We are looking at an oxidoreductase from Enterobacteriaceae, possibly a single domain of it, and a nanobody designed against it.

Target sequence: MIRFAVVGTNWITKQFVDAAHETGKYKLTAIYSRSLEQAQAFAKDYPVEHLFTSLDELAQSPDVDAVYIASPNSLHFPQTRCS

Starting nanobody, numbered sequentially along the chain: QVQLQESGGGLVQAGGSLRLSCAASGSTISNYPVGWYRQAPGKEREFVAGISSDGSTIYADSVKGRFTISRDNAKNTVYLQMNSLKPEDTAVYYCAVSDFGLFFLNGGGEEFYDYWGQGTQVTVSS

This is the structural model for those sequences.
């Protein structure tokens, strides 16, 4: 089980979390946002153990194996790479 | 297809500085997260620094305060400024583009990156 954090709380991030959980191989354990209020709002739909407003604290967390950082074009890459 | 080419490595004395470049060709990388990784002899490849498309940065604890990642989208290039270099920083440095925006902070995630550079050697002598 790969434990991951998200950097940001936008629509692309939400789509990634949903897809990752459907695989059964990834678990969201942390949310980073510059705004604690935005992280808390995201956590209402995606409960996690940790909220961070410091990327340094996120990077040092022992409960995070990987970090998702959304790109505006992340859903536009060729579909063959996902299979 | 994107191709990544690292440059800027070399031999430097402890306390010195180097600036690594990761130049991309074949496709624009300005909208994708880019990371720097390194691998010392006999060790696993480890995360060094990452930069998002919006300019947010994340650093490994071992390099924080000494290394700075940046991007120049007009040149389709990502940089790693390395200051106060230590012998422990000796490694081959790689840049990678994450298609899905996922970076592994610990070893074991290399198969999830499809676009890696060839690496550039950094050697820090005492």
């Amino acid at each position: 089980m790969i434990r991951f954090a998200v950097v940001g709380t936008n629509w692309i991030t939400k789509q990634f979390v949903d897809a990752a959980h459907e695989t059964g191989k990834y678990k969201l354990t942390a949310i980073y946002s510059r705004s604690l209020e935005q992280a808390q709002a995201f956590a209402k739909d995606y409960p996690v153990e940790h909220l961070f407003t410091s990327l340094d604290e996120l990077a040092q967390s022992p409960d995070v194996d990987a970090v998702y950082i959304a790109s505006p074009n992340s859903l536009h890459f060729p579909q063959t790479r996902c299979s | 297809q994107v191709q990544l080419q690292e440059s800027g490595g070399g031999l430097v004395q402890a306390g010195g500085s180097l600036r690594l470049s990761c130049a991309a060709s074949g496709s624009t990388i300005s909208n994708y997260p880019v990371g720097w990784y390194r691998q010392a002899p006999g060790k696993e490849r480890e995360f060094v620094a990452g930069i998002s498309s919006d300019g947010s940065t994340i650093y490994a604890d071992s390099v924080k305060g000494r290394f700075t990642i940046s991007r120049d989208n007009a040149k389709n290039t990502v940089y790693l400024q390395m200051n106060s270099l230590k012998p422990e920083d000796t490694a081959v440095y790689y840049c990678a583009v994450s298609d899905f925006g996922l970076f592994f902070l610990n070893g074991g995630g290399e198969e999830f990156y499809d676009y890696w550079g060839q690496g550039t050697q950094v050697t820090v002598s005492s």

Every structure here is a computed model, and every effect on binding comes from a computed interface score, not from an experiment.

The first variant is F103G, in the long CDR3 loop. In the template, the binder's Phe103 makes a backbone-to-backbone hydrogen bond with the target's Val67, and its ring rests against Ile69. Glycine removes the whole side chain. The variant underperforms in silico by a wide margin, and the template stays. The model no longer settles on a trustworthy arrangement, so there are no new contacts to read. Losing the ring's hydrophobic surface is a likely reason.

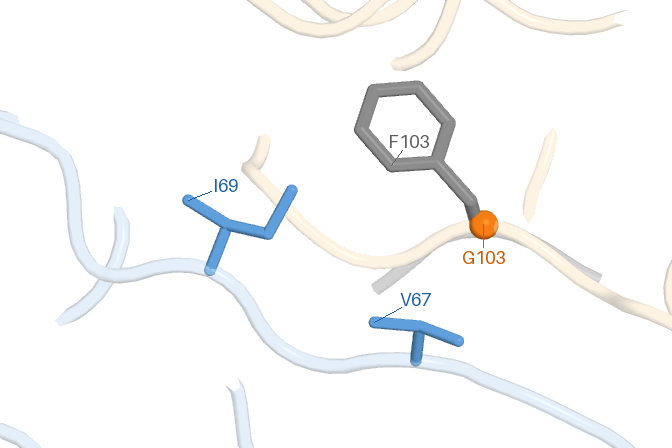
Close-up of F103G beside target residues Val67 and Ile69, with the old side chain in gray, the new one in orange and the target in blue. Throughout, dashed lines are the polar contacts of just the one model drawn; some don't hold up in repeat predictions, and the text doesn't count them.

We stay at position 103 with F103P. The starting contacts are the same: the backbone hydrogen bond to Val67 and the ring on Ile69. Proline keeps some bulk, but it is rigid and has no aromatic ring. Predicted binding is much weaker, and the template is again unchanged. Here too the predicted placement is unreliable. The substitution probably costs the aromatic surface, as glycine does, and may also strain the loop.

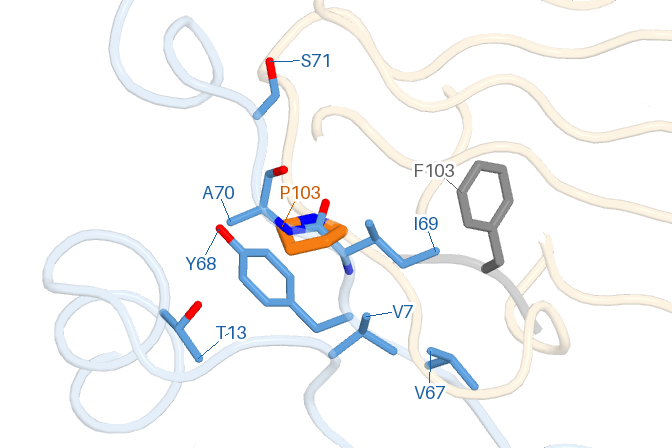
Close-up of F103P, laid onto the earlier design's pose, with target residues including Val67, Tyr68 and Ile69.

Next is D54V, in CDR2. The binder's Asp54 has no lasting contact with the target, so this substitution trades an idle negative charge for a small hydrophobic side chain. The variant outperforms the template in silico, and D54V is carried forward. Val54 now rests on the target's Ile69. Elsewhere, Phe100 gains Phe16 and Leu105 gains Val64, while Tyr32, Asp61 and Lys64 give up contacts at the edge. The plain inference is that a greasy side chain suits Ile69 better than an acid does.

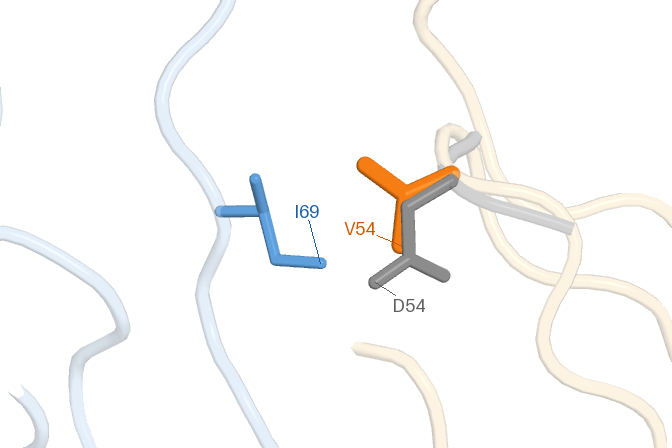
Close-up of D54V, with the old binder laid onto the new pose, beside target residue Ile69.

F112H comes near the end of CDR3. In the template, the binder's Phe112 touches three target residues: Ile2, Tyr26 and Arg81. Histidine is still aromatic, but smaller and more polar. It is expected to hurt binding, and the template keeps its phenylalanine. His112 holds on to Ile2 alone, and Phe100 and Leu105 each drop a contact as well. The smaller ring probably covers less of this mixed surface.

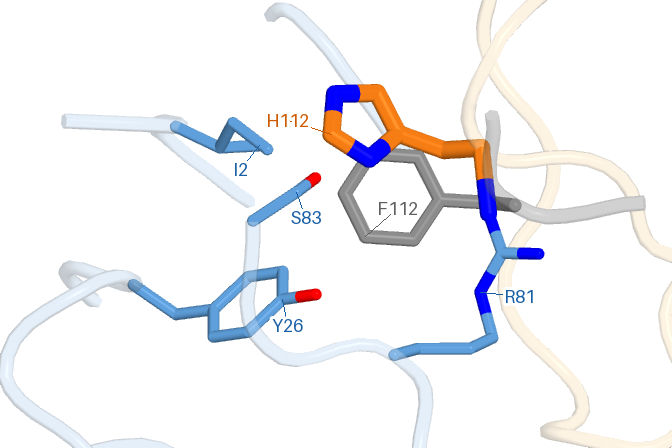
Close-up of F112H, with target residues Ile2, Tyr26, Arg81 and Ser83.

Now two substitutions together, N31G/D99Q. The binder's Asn31, in CDR1, lies against Ser71 and Pro72 in a target loop. Asp99, in CDR3, sits against Phe77. One change strips a side chain, and the other removes a charge while keeping a polar group. Predicted binding is stronger, and both substitutions join the template. Yet the direct contacts thin out: Gly31 only grazes Ser71, and Gln99 only grazes Arg81. The contacts don't explain the gain, and this variant can't tell us which substitution supplies it.

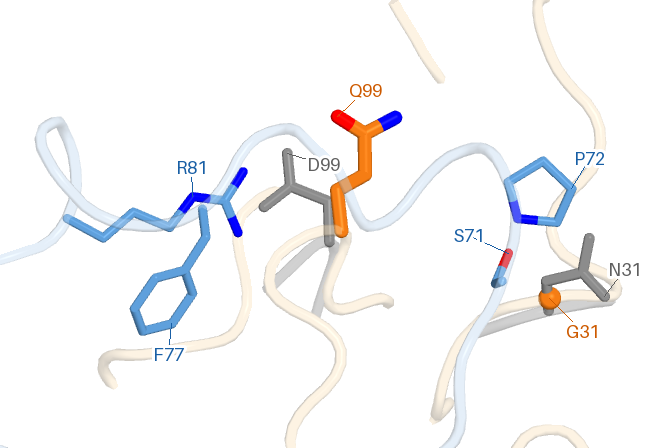
Close-up of N31G/D99Q, with target residues Ser71, Pro72, Phe77 and Arg81.

G31T puts a side chain back at position 31. The template's Gly31 has only that slight touch on Ser71, and threonine brings a small polar group within reach of the same serine. The variant underperforms in silico, so glycine stays. Thr31 does form a hydrogen bond with Ser71 and lies against it. An added hydrogen bond, then, doesn't guarantee a better prediction, and nothing in the contacts says why this one doesn't pay.

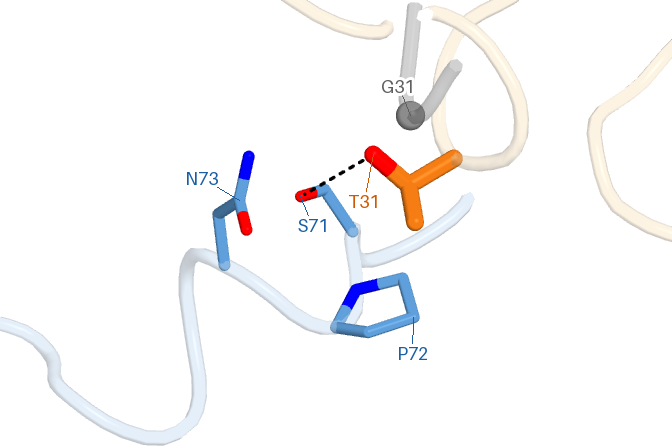
Close-up of G31T, with target residues Ser71, Pro72 and Asn73.

F104I/D114Y changes two CDR3 positions. The binder's Phe104 covers the target's Ile2 and Ala66, and Asp114 forms a salt bridge with Arg81. Isoleucine stays hydrophobic but loses the ring, while tyrosine gives up the negative charge. The pair is expected to hurt binding badly, and neither substitution is kept. The model finds no dependable arrangement, so new contacts can't be described. Loss of the charge pairing with Arg81 may contribute, but the two effects can't be separated.

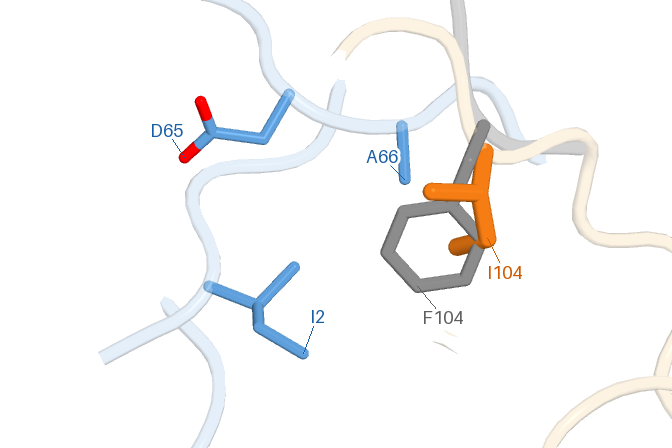
Close-up of F104I, with target residues Ile2, Asp65 and Ala66.

S56I/S98N pairs a CDR2 position with one in CDR3. Neither serine has a steady contact with the target. Isoleucine adds hydrophobic bulk; asparagine swaps one polar side chain for a larger one. Predicted binding is far stronger, and both changes enter the template. Ile56 settles on the target's Ala59, while Asn98 still touches nothing steadily. Val54 also gains Leu55, Tyr32 gains Ser71, and Gly101 makes a backbone hydrogen bond with Ile69. New hydrophobic contact in CDR2 is the likelier source of the gain, though asparagine was never tested alone.

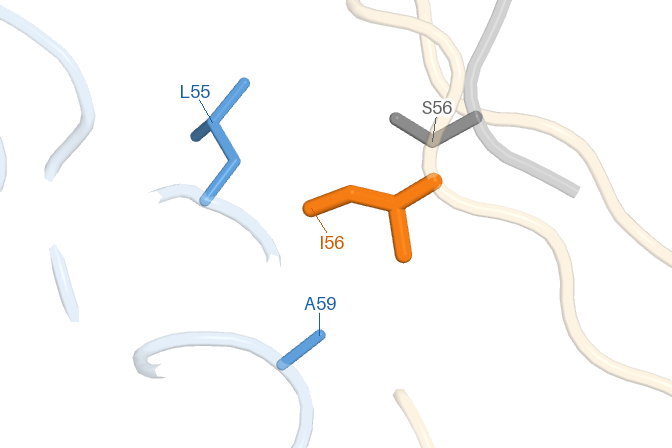
Close-up of S56I, with target residues Leu55 and Ala59.

S53A/F100R follows. In the template, the binder's Ser53 just brushes Ile69, while Phe100 in CDR3 lies against Phe16, Arg81 and Cys82. Alanine removes a hydroxyl; arginine replaces an aromatic ring with a positive charge. The variant underperforms in silico by a large margin, and the template stands. The binder takes up a different pose, in which Arg100 rests on Leu55 and forms a salt bridge with Asp56. A positive charge probably suits the original site poorly, since Arg81 is already there.

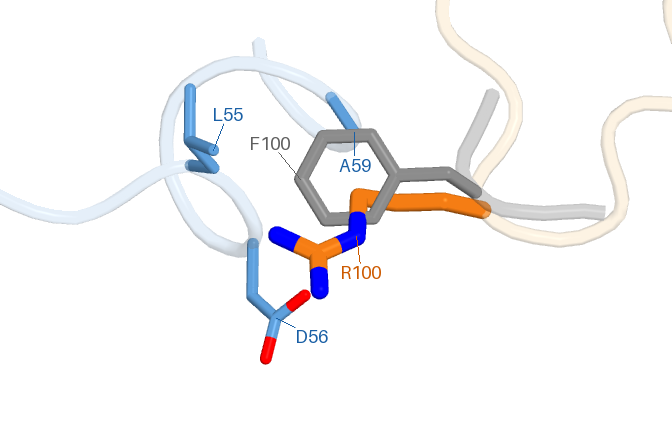
Close-up of F100R, with the old binder laid onto the new pose, beside target residues Leu55, Asp56 and Ala59.

G31L/G101M enlarges two glycines. Gly31 grazes Ser71, and Gly101 makes its backbone hydrogen bond with the target's Ile69. Both gain a sizeable hydrophobic side chain. Predicted binding is weaker, and both glycines remain. Leu31 still only grazes the target, at Ser71 and Pro72. Met101 lies on Tyr68, but the hydrogen bond to Ile69 is gone, and so is Tyr32's contact with Ser71. Bulk at position 101 may disturb that backbone pairing.

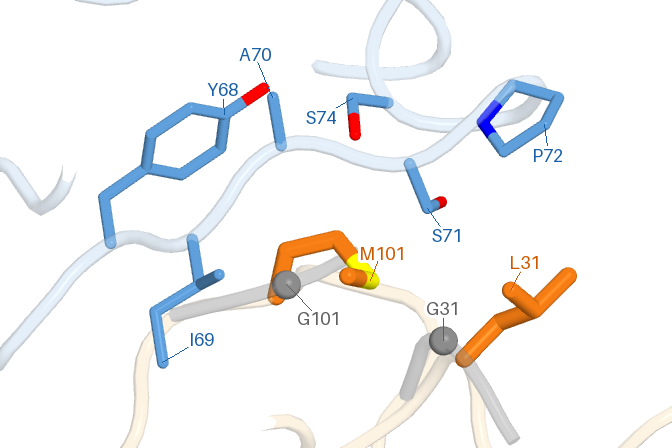
Close-up of G31L/G101M, with target residues including Tyr68, Ile69, Ser71 and Pro72.

F104V/L105Y alters neighbors in CDR3. Phe104 covers Ile2 and Ala66. Leu105 touches Ala59, Val64, Asp65 and Val67, and makes a backbone hydrogen bond with Asp65. The first position shrinks; the second gains a larger ring with a hydroxyl. The pair is expected to hurt, and the template is unchanged. Val104 keeps Ala66 but not Ile2, and Tyr105 keeps everything except Ala59. Valine is probably too small to span both of phenylalanine's partners, though tyrosine may share the blame.

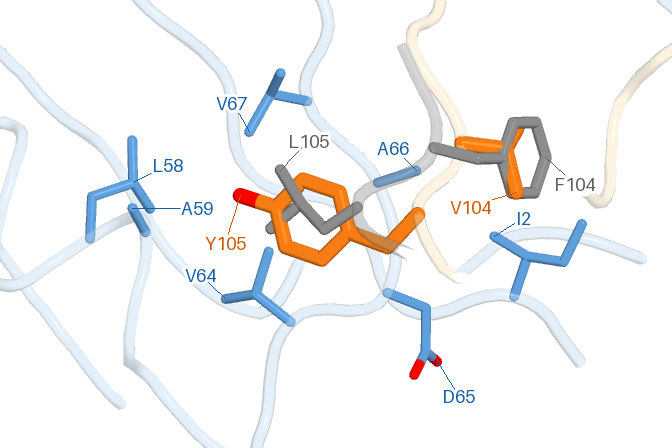
Close-up of F104V/L105Y, with target residues including Ile2, Ala59, Asp65, Ala66 and Val67.

G101R/L102F also changes two neighbors. Gly101 has its backbone hydrogen bond with Ile69, and Leu102 is surrounded by the target's Phe16, Tyr26, Ala66 and Tyr68. Arginine brings length and charge; phenylalanine brings a bulkier hydrophobic group. Predicted binding is much weaker, and neither is adopted. The whole pose changes: Arg101 merely grazes Gln60, and Phe102 ends up against Leu55, Leu58, Ala59 and Val67. Extra size at these positions may be hard to fit, but the variant doesn't say which one matters more.

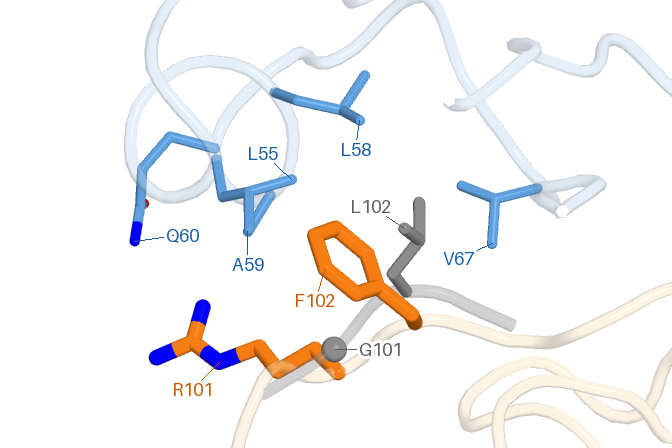
Close-up of G101R/L102F, with the old binder laid onto the new pose, beside target residues including Leu55, Leu58, Ala59 and Val67.

V54D/I56S returns both CDR2 positions to their starting residues. In the template, Val54 rests on Leu55 and Ile69, and Ile56 on Ala59. The variant does far worse in silico, and the hydrophobic pair stays. The pose shifts. Asp54 still touches Ile69, and Ser56 now contacts Phe77 and hydrogen-bonds to its backbone. Those polar replacements apparently don't make up for the lost hydrophobic cover, though the two contributions remain mixed.

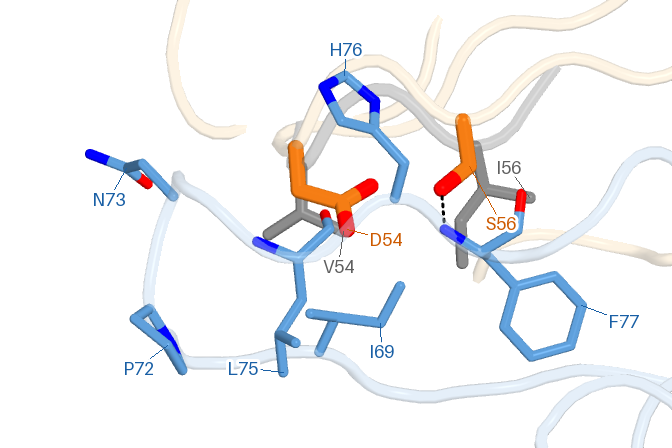
Close-up of V54D/I56S, with the old binder laid onto the new pose, beside target residues including Ile69, Pro72 and Phe77.

F103E revisits position 103. In the current template, Phe103's steady contact is the backbone hydrogen bond with Val67. Glutamate offers a flexible, negatively charged side chain instead of a ring. Predicted binding is far weaker, so phenylalanine remains. The hydrogen bond to Val67 survives, yet the pose shifts, and Val54 loses both Leu55 and Ile69. The backbone bond alone is evidently not enough in the model; a charge probably fits poorly where a hydrophobic ring was.

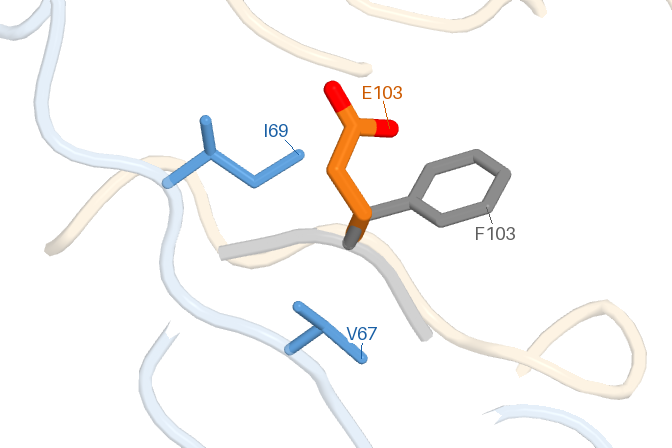
Close-up of F103E, with target residues Val67 and Ile69.

F100D/F104P replaces two CDR3 phenylalanines. Phe100 lies against Phe16, Arg81 and Cys82, and Phe104 against Ile2 and Ala66. Aspartate could in principle attract Arg81, while proline is compact and rigid. The pair is expected to hurt binding severely, and both rings stay. Asp100 only skims Phe16, Tyr68 and His76, with no contact to Arg81, and Pro104 only skims Asp65 and Ala66. Losing two aromatic surfaces at once is the simplest explanation.

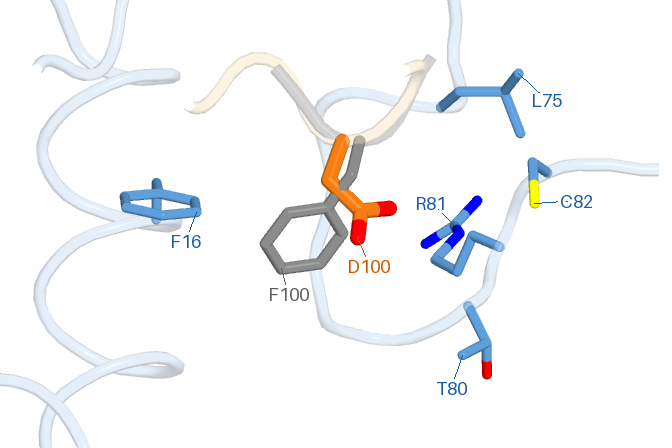
Close-up of F100D, with target residues including Phe16, Arg81 and Cys82.

L102Y tests position 102 by itself. Leu102 touches Phe16, Tyr26, Ala66 and Tyr68. Tyrosine is larger, aromatic and partly polar. The variant falls far below the template in silico, and leucine is retained. Tyr102 keeps only Phe16, the pose shifts, and Phe100 loses its own contact with Phe16. The pocket probably has little room for a bigger side chain.

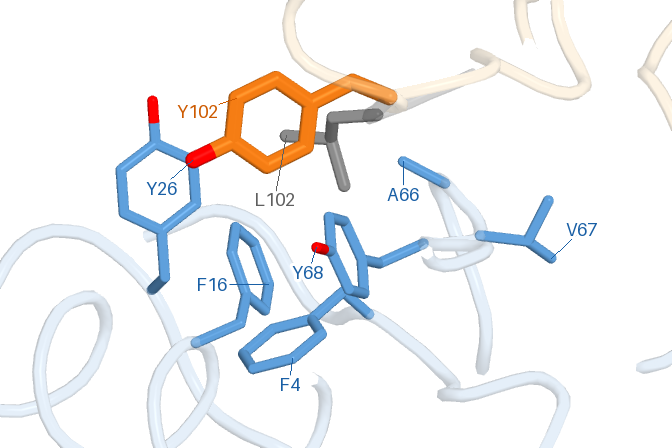
Close-up of L102Y, with target residues including Phe16, Tyr26, Ala66 and Tyr68.

That leaves the template from S56I/S98N as the best design overall. It carries N31G, D54V, S56I, S98N and D99Q, and its predicted binding is far stronger than the starting nanobody's.

Best design: QVQLQESGGGLVQAGGSLRLSCAASGSTISGYPVGWYRQAPGKEREFVAGISSVGITIYADSVKGRFTISRDNAKNTVYLQMNSLKPEDTAVYYCAVNQFGLFFLNGGGEEFYDYWGQGTQVTVSS

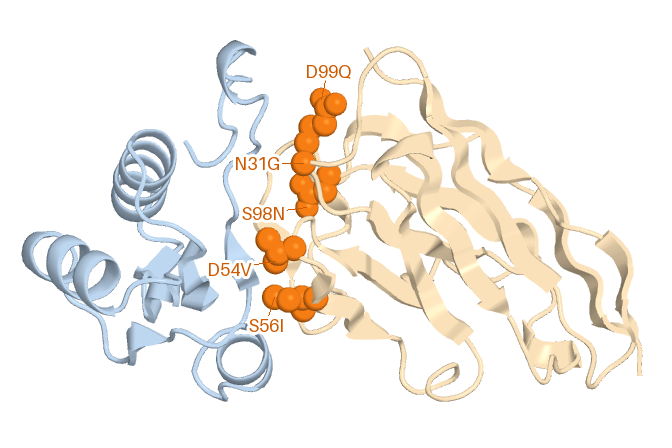
The whole final complex, with the target in pale blue, the binder in pale orange, and the side chains that differ from the start as orange spheres.

So what does this target want from a binder? The predictions favor a CDR3 that pairs with the target's backbone at Asp65, Val67 and Ile69 while covering the hydrophobic surface around them. Position 103 wants phenylalanine: glycine, proline and glutamate each fail there alone. Position 102 wants leucine, since tyrosine alone does badly and phenylalanine does no better in a pair. Position 112 favors phenylalanine over histidine.

Phenylalanine also looks best at 100 and 104, glycine at 101, leucine at 105 and an acid at 114, facing Arg81. Those lessons are softer, because every test there came with a second substitution.

In CDR2, the predictions favor small to medium hydrophobic side chains. Valine at 54 helps by itself, over Ile69 and later Leu55. Isoleucine at 56, over Ala59, looks favorable, but only in paired tests. At 31, glycine is preferred to threonine, and probably to leucine. The case for Asn98 and Gln99 is weaker still, as neither was tested alone and neither makes a firm contact.

What to avoid, by these predictions, is charge or lost aromatic surface at the center of CDR3, extra bulk at 102, and the assumption that one more hydrogen bond must be an improvement.